Designing a minibinder against an HxlR-family regulator

The target was a transcriptional regulator of the HxlR family from Bacteroidota, and the sequence used may cover only one domain of the protein. Its site was a surface of helices, strands and loops, rich in arginine and lysine, with some nonpolar side chains among them.

Target sequence: MKTNEYDTYSCPVGKTIGLISGRWKPIILYLIQHDINRFGLLQKRMPKISRKVLTEQLRDLENQGLIDREVRVSSYPQEVFYSLTEKGSSLRMLIDQIFNWGTVNILDEPSRKMAVDLLIDHH

Starting binder, 68 residues: SEEKRILKAMAKEALAQVDALGEELEVLYDIEEENDTPEVRKAIDEVEKKDDGKMKLYEILEDMIEEA

All structures and outcomes here came from computation, and no binding was measured. Each design was made from the baseline, meaning the best binder so far, and compared with it. At the start, the binder's first helix stretched from the target's loop at P77 to its helical residues K52, T55 and R59, while the second helix met the target's G40, L41, K44 and R51. All replacements were in the binder.

The first design, Y29Q in the first helix, was predicted to be very harmful. The tyrosine had rested against the target's R51, K52 and T55, and with glutamine the complex could not be modelled reliably. A broad ring can cover the hydrocarbon stems of arginine and lysine, which the narrower, more polar glutamine probably did poorly. Y29 stayed.

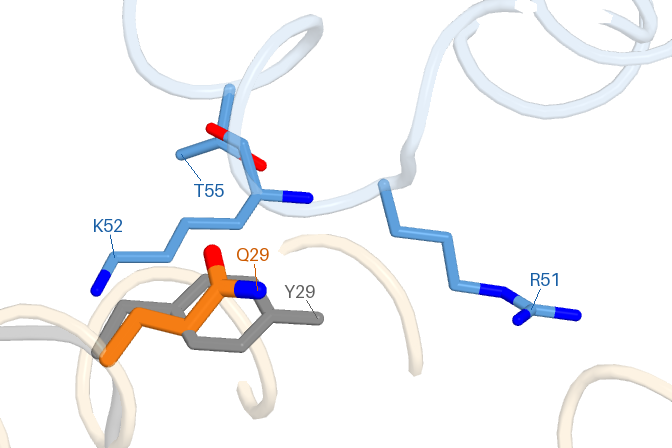
Y29Q laid onto the earlier design's pose near the target's R51, K52 and T55, with the old side chain gray, the new one orange and target residues blue. Each close-up shows one of several predicted models, with close polar atoms joined by dashes; the text follows the consensus of the predictions, so the two can differ.

E13A and L15M, made together in the first helix, gave much lower predicted affinity. The binder's E13 had touched the target's P77, and its L15 had lain against the target's R38 and L41. No dependable binding arrangement emerged. Alanine shortens the reach and methionine is more flexible than leucine, but the pairing left it unclear which mattered. Neither was kept.

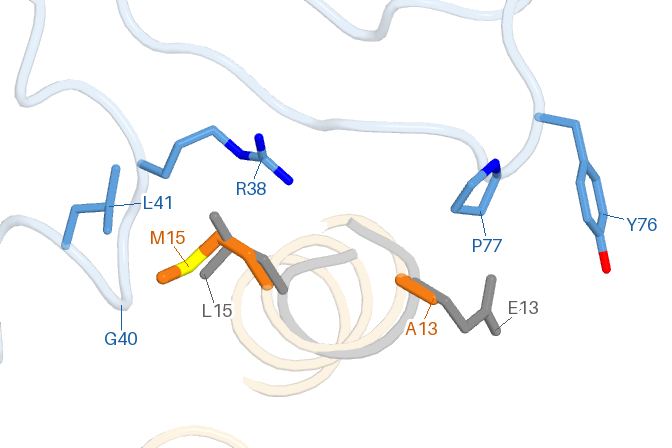
E13A and L15M overlaid on the earlier pose, with the target's R38, L41, Y76 and P77.

Combining E13A with L15W was computed to be strongly unfavorable, and the binder's placement was again uncertain. Tryptophan may have been too bulky for leucine's spot beside the target's R38 and L41. However, this design shared E13A with the previous one, so shortening the side chain that met the target's P77 could have explained both losses. The baseline was unchanged.

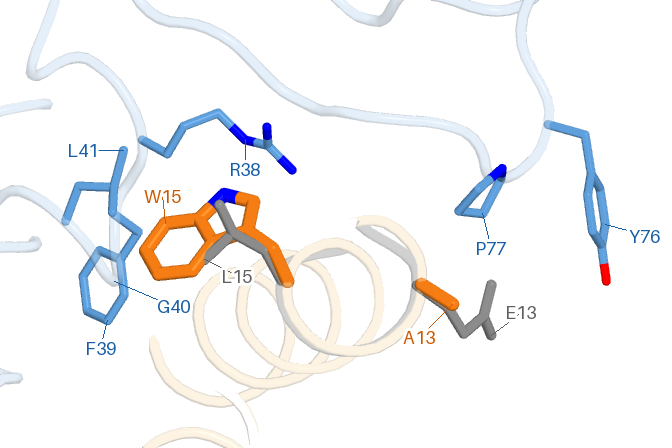
E13A and L15W overlaid on the earlier pose, with the target's R38, F39, L41 and P77.

With E13F alone, predicted affinity was higher. Phenylalanine kept the glutamate's contact with the target's P77 and also reached the neighboring Y76. Aromatic rings sit well against proline and tyrosine, so this loop probably suited a flat nonpolar surface better than a carboxylate. This design became the baseline.

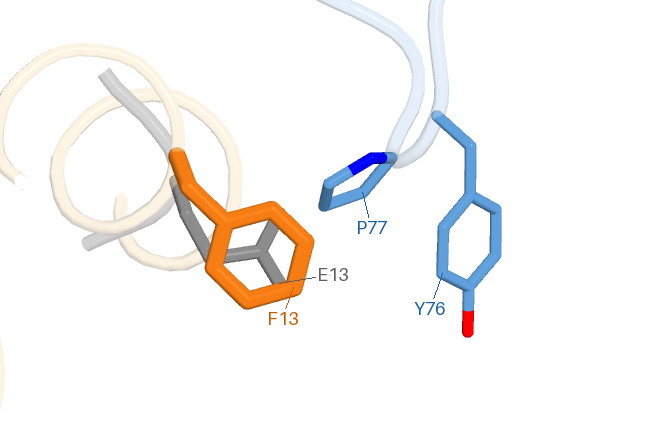
E13F beside the target's Y76 and P77.

One turn along the helix, Q17Y was predicted to be very harmful. The glutamine had only grazed the target's P77, yet the tyrosine version yielded no trustworthy model of the complex. So slight an original contact did not explain the loss, and Q17 was retained.

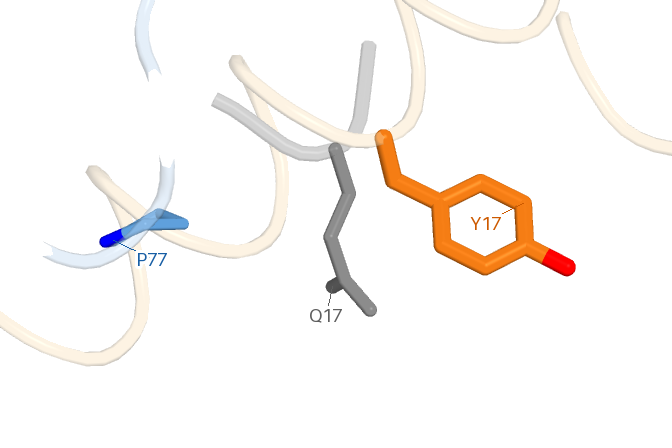
Q17Y near the target's P77.

E23F, midway along the first helix, lowered predicted affinity sharply. The glutamate had formed a salt bridge with the target's R69 and touched V80, both on strands. Phenylalanine still lay against R69 but gave up the bridge and the V80 contact. Farther away, the binder's Y29 lost the target's R51, and its E33 lost a salt bridge to the target's K52. The rigid ring may have shifted the helix, and it was dropped.

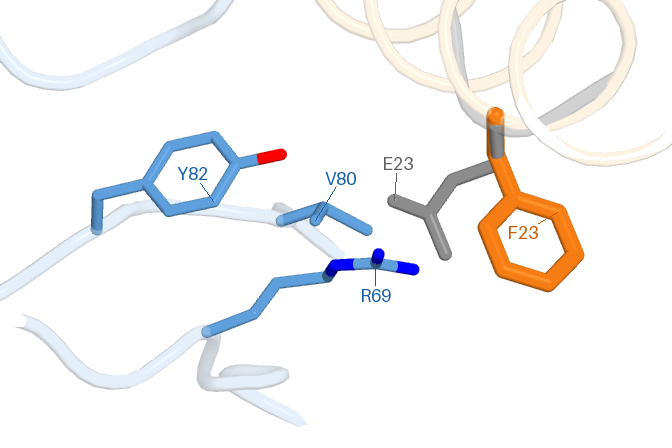
E23F with the target's R69, V80 and Y82.

In the second helix, D51Y was computed to be favorable. The aspartate had made a salt bridge with the target's R51. Tyrosine stayed against that arginine and added contact with the target's F39. The extra nonpolar contact plausibly outweighed the lost charge pair, especially since the binder's acidic E48 and D52 were close to the same arginine. Y51 joined F13 in the baseline.

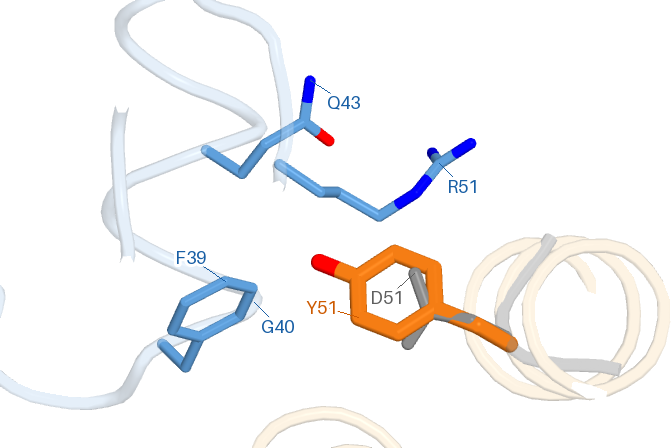
D51Y with the target's F39, G40, Q43 and R51.

The design carrying E48W, a turn earlier in that helix, had far lower predicted affinity. Tryptophan touched the target's F39 and R51 but removed the glutamate's salt bridge to R51. The binder's L25 and Y51 gained contacts with the target's F39 and Q43, respectively, while its Y29 and Y51 both lost the target's R51. The new contacts apparently could not make up for a weaker hold on this arginine, so E48 remained.

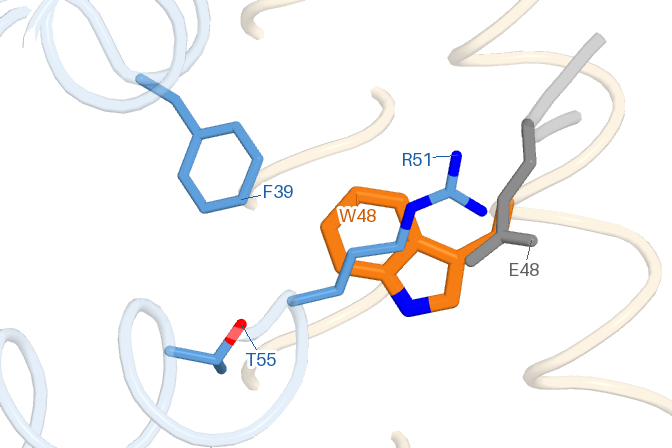
E48W with the target's F39, R51 and T55.

D19S, in the first helix, was predicted to be severely harmful. The aspartate had bridged to the target's R38, hydrogen-bonded to the backbone of the target's V80 and rested against that valine. With serine, the binder had no reliable placement. A short, neutral hydroxyl cannot form the salt bridge and probably could not tie these parts of the site together. D19 was kept.

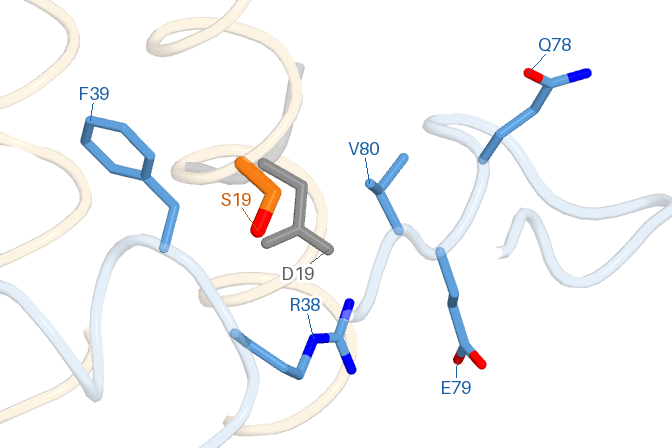
D19S with the target's R38, E79 and V80.

D52E, in the second helix, was predicted to be harmless, with no clear gain. The longer glutamate preserved the salt bridge to the target's R51 and lay against its side chain, which the binder's L25 now touched as well. Either acid seemed able to supply the charge. The baseline kept D52.

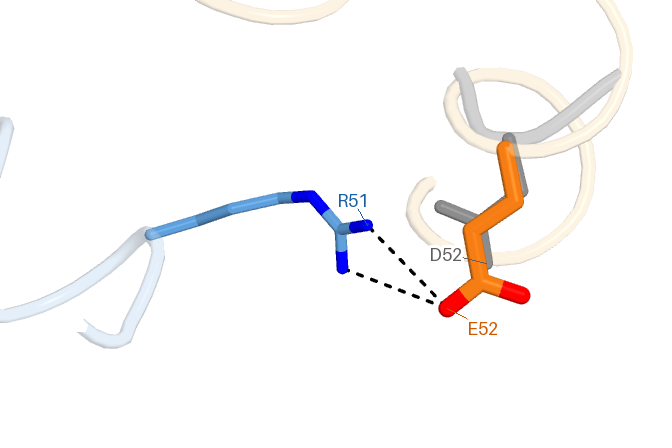
D52E beside the target's R51.

For V18Q in the first helix, predicted affinity was much lower. Valine had made only marginal contact with the target's G40, and the variant could not be positioned with confidence. A longer, polar side chain may have fitted badly in that space or disturbed the binder's own packing, though the contacts did not settle this. V18 stayed.

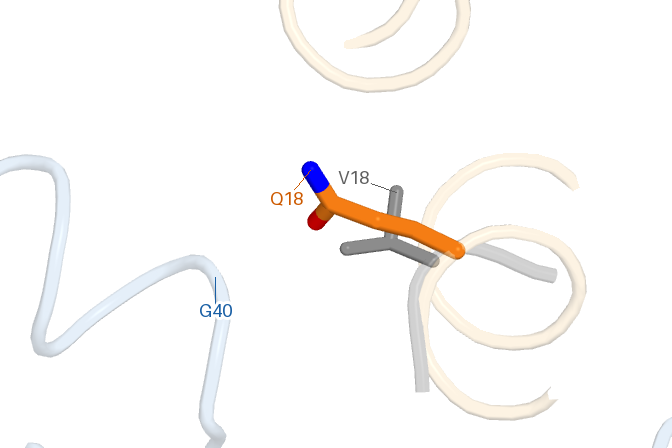
V18Q near the target's G40.

The next design paired E23L in the first helix with Y51I in the second and was predicted to be helpful. Leucine gave up the salt bridge to the target's R69 but lay against both R69 and V80, whereas phenylalanine had kept only R69. Isoleucine retained contact with the target's R51 and let go of F39. The binder's L25 also met the target's R51, and its Y29 gained a hydrogen bond to the backbone of the target's K52. Compact nonpolar side chains may have let the helices settle better, but neither replacement could be credited alone. The baseline now carried F13, L23 and I51.

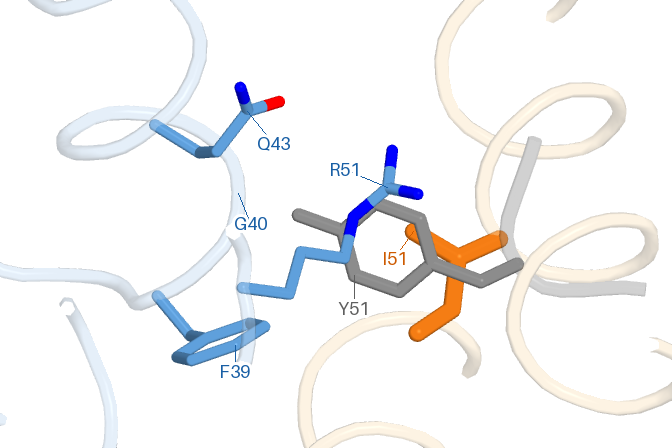
Y51I with the target's F39, G40, Q43 and R51.

Together, D19R and L23D in the first helix were computed to be highly unfavorable. No convincing complex was obtained. Arginine put a positive charge where aspartate had paired with the target's R38, and the new aspartate removed leucine's nonpolar surface from the target's R69 and V80. The result agreed with D19S in suggesting a need for the acid at binder position 19, although either replacement could have contributed. Both were discarded.

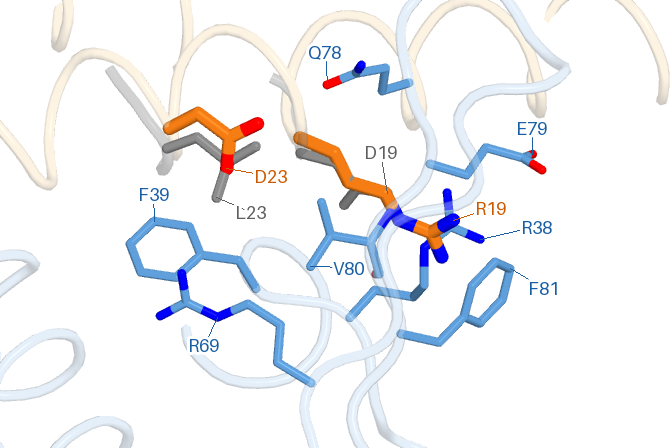
D19R and L23D laid onto the earlier pose, with the target's R38, R69 and V80.

Q17W left predicted affinity about the same. Neither glutamine nor tryptophan made lasting contact with the target, although the binder's K12 picked up the target's P77. Tolerance of so large a ring argued against bulk alone as the reason for the Q17Y result. The baseline did not change.

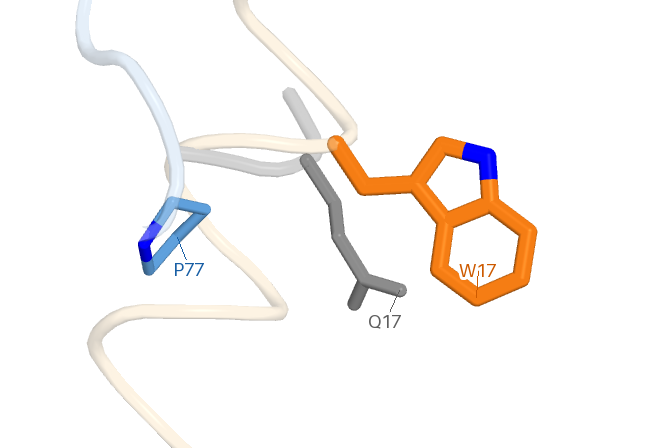
Q17W near the target's P77.

G22L, in the first helix, was predicted to be very harmful. Glycine had scarcely reached the target's F39, and leucine made fuller contact with it. However, the binder's E26 lost its contact and salt bridge with the target's R59. The added bulk may have propped the helix away from the surface, so G22 was retained.

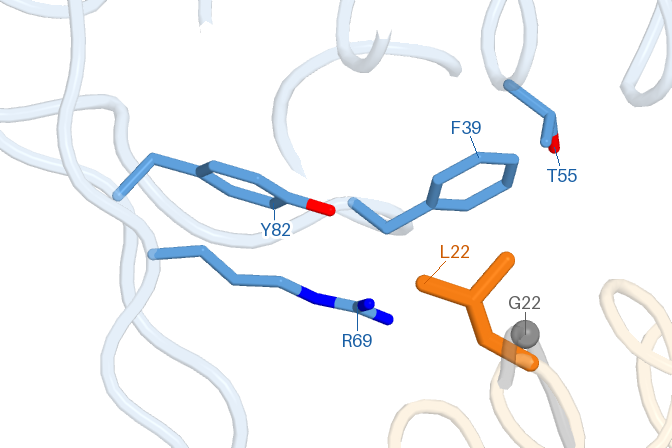
G22L with the target's F39, T55, R69 and Y82.

Predicted affinity was far lower with L15F and Q17M, both in the first helix. Phenylalanine touched the target's G40 and L41 where leucine had touched R38 and L41, and methionine, like glutamine, found no steady partner. The binder's D19 lay closer against the target's R38 but lost its hydrogen bond to the V80 backbone. The binder's M55 and Y58 also lost the target's G40 and L41, respectively. Crowding by the ring was a plausible cause, though it was not tested alone. Neither replacement was adopted.

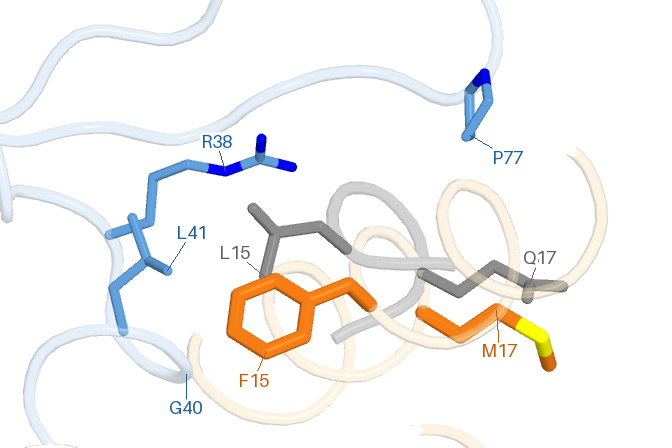
L15F and Q17M with the target's R38, G40, L41 and P77.

A16Y, in the same helix, was computed to be unfavorable. Alanine had sat against the target's P77. Tyrosine kept that contact, added the target's R38 and E79, and hydrogen-bonded to E79. These gains did not account for the decline, though fitting a large ring against the loop may have carried a cost. A16 stayed.

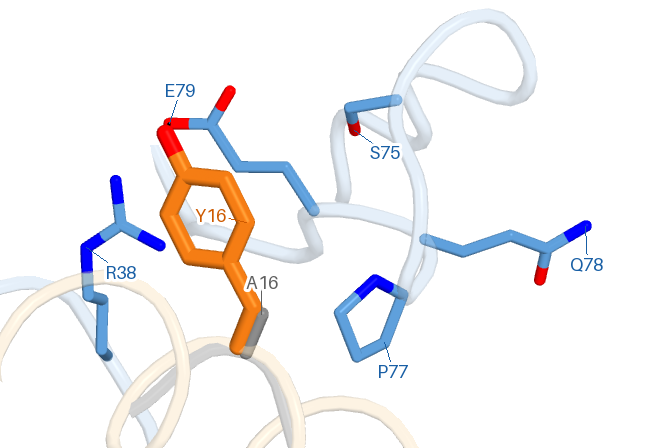
A16Y with the target's R38, P77 and E79.

A16E also gave lower predicted affinity. Glutamate still touched the target's P77 but brought a negative charge close to the target's E79, which probably repelled it. Taken with A16Y, this suggested that the position suited a small, neutral side chain, and alanine was kept.

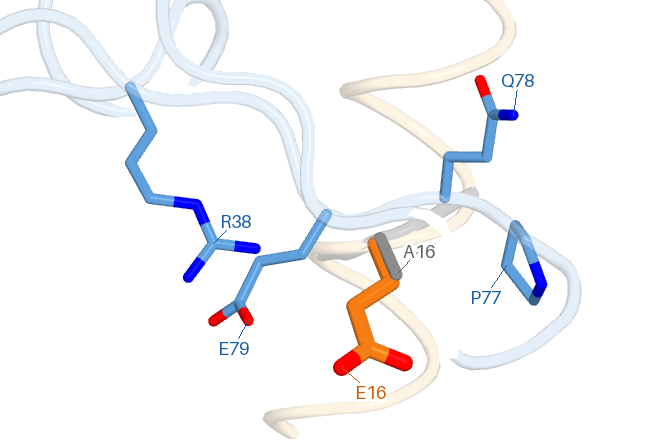
A16E with the target's R38, P77, Q78 and E79.

The best design overall was the one produced by E23L and Y51I. It differed from the start by E13F, E23L and D51I, had much higher predicted affinity, and its interface was modelled with confidence.

Final binder: SEEKRILKAMAKFALAQVDALGLELEVLYDIEEENDTPEVRKAIDEVEKKIDGKMKLYEILEDMIEEA

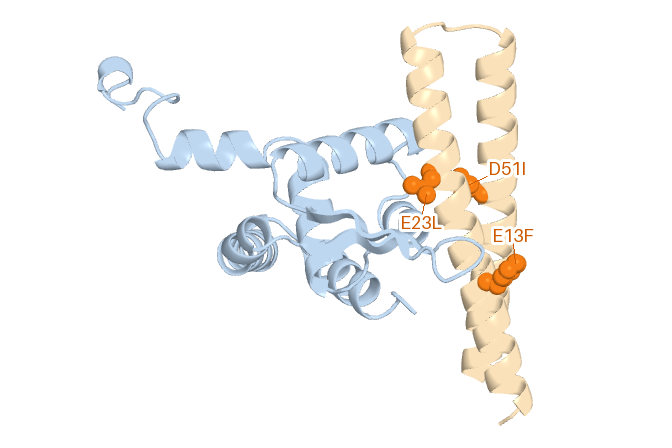
The whole final complex, with the target pale blue, the binder pale orange and the side chains that differ from the start as orange spheres.

For this target, the predictions favored a binder that combined well-placed acids with close-fitting nonpolar side chains. The clearest cases were binder D19, against the target's R38 and V80 backbone, binder E48, against the target's R51, and binder Y29, across the target's R51, K52 and T55. Either acid served at binder position 52. The binder's E26 and D30 paired with the target's R59, and its E32 with the target's K52, though these acids were never replaced.

Among the other nonpolar contacts, the predictions favored phenylalanine at binder position 13, by the target's P77, and, as a pair, leucine at 23 and isoleucine at 51, by the target's V80 and R51. They also favored keeping the binder's L15, whose substitutes were tried only alongside other replacements, and its small A16, V18 and G22. Binder position 17 offered no predicted gain. The things to avoid were removing the acids at binder positions 19 and 48, placing an acid near the target's E79, putting phenylalanine at binder position 23, and adding bulk that gained a local contact while loosening established ones elsewhere.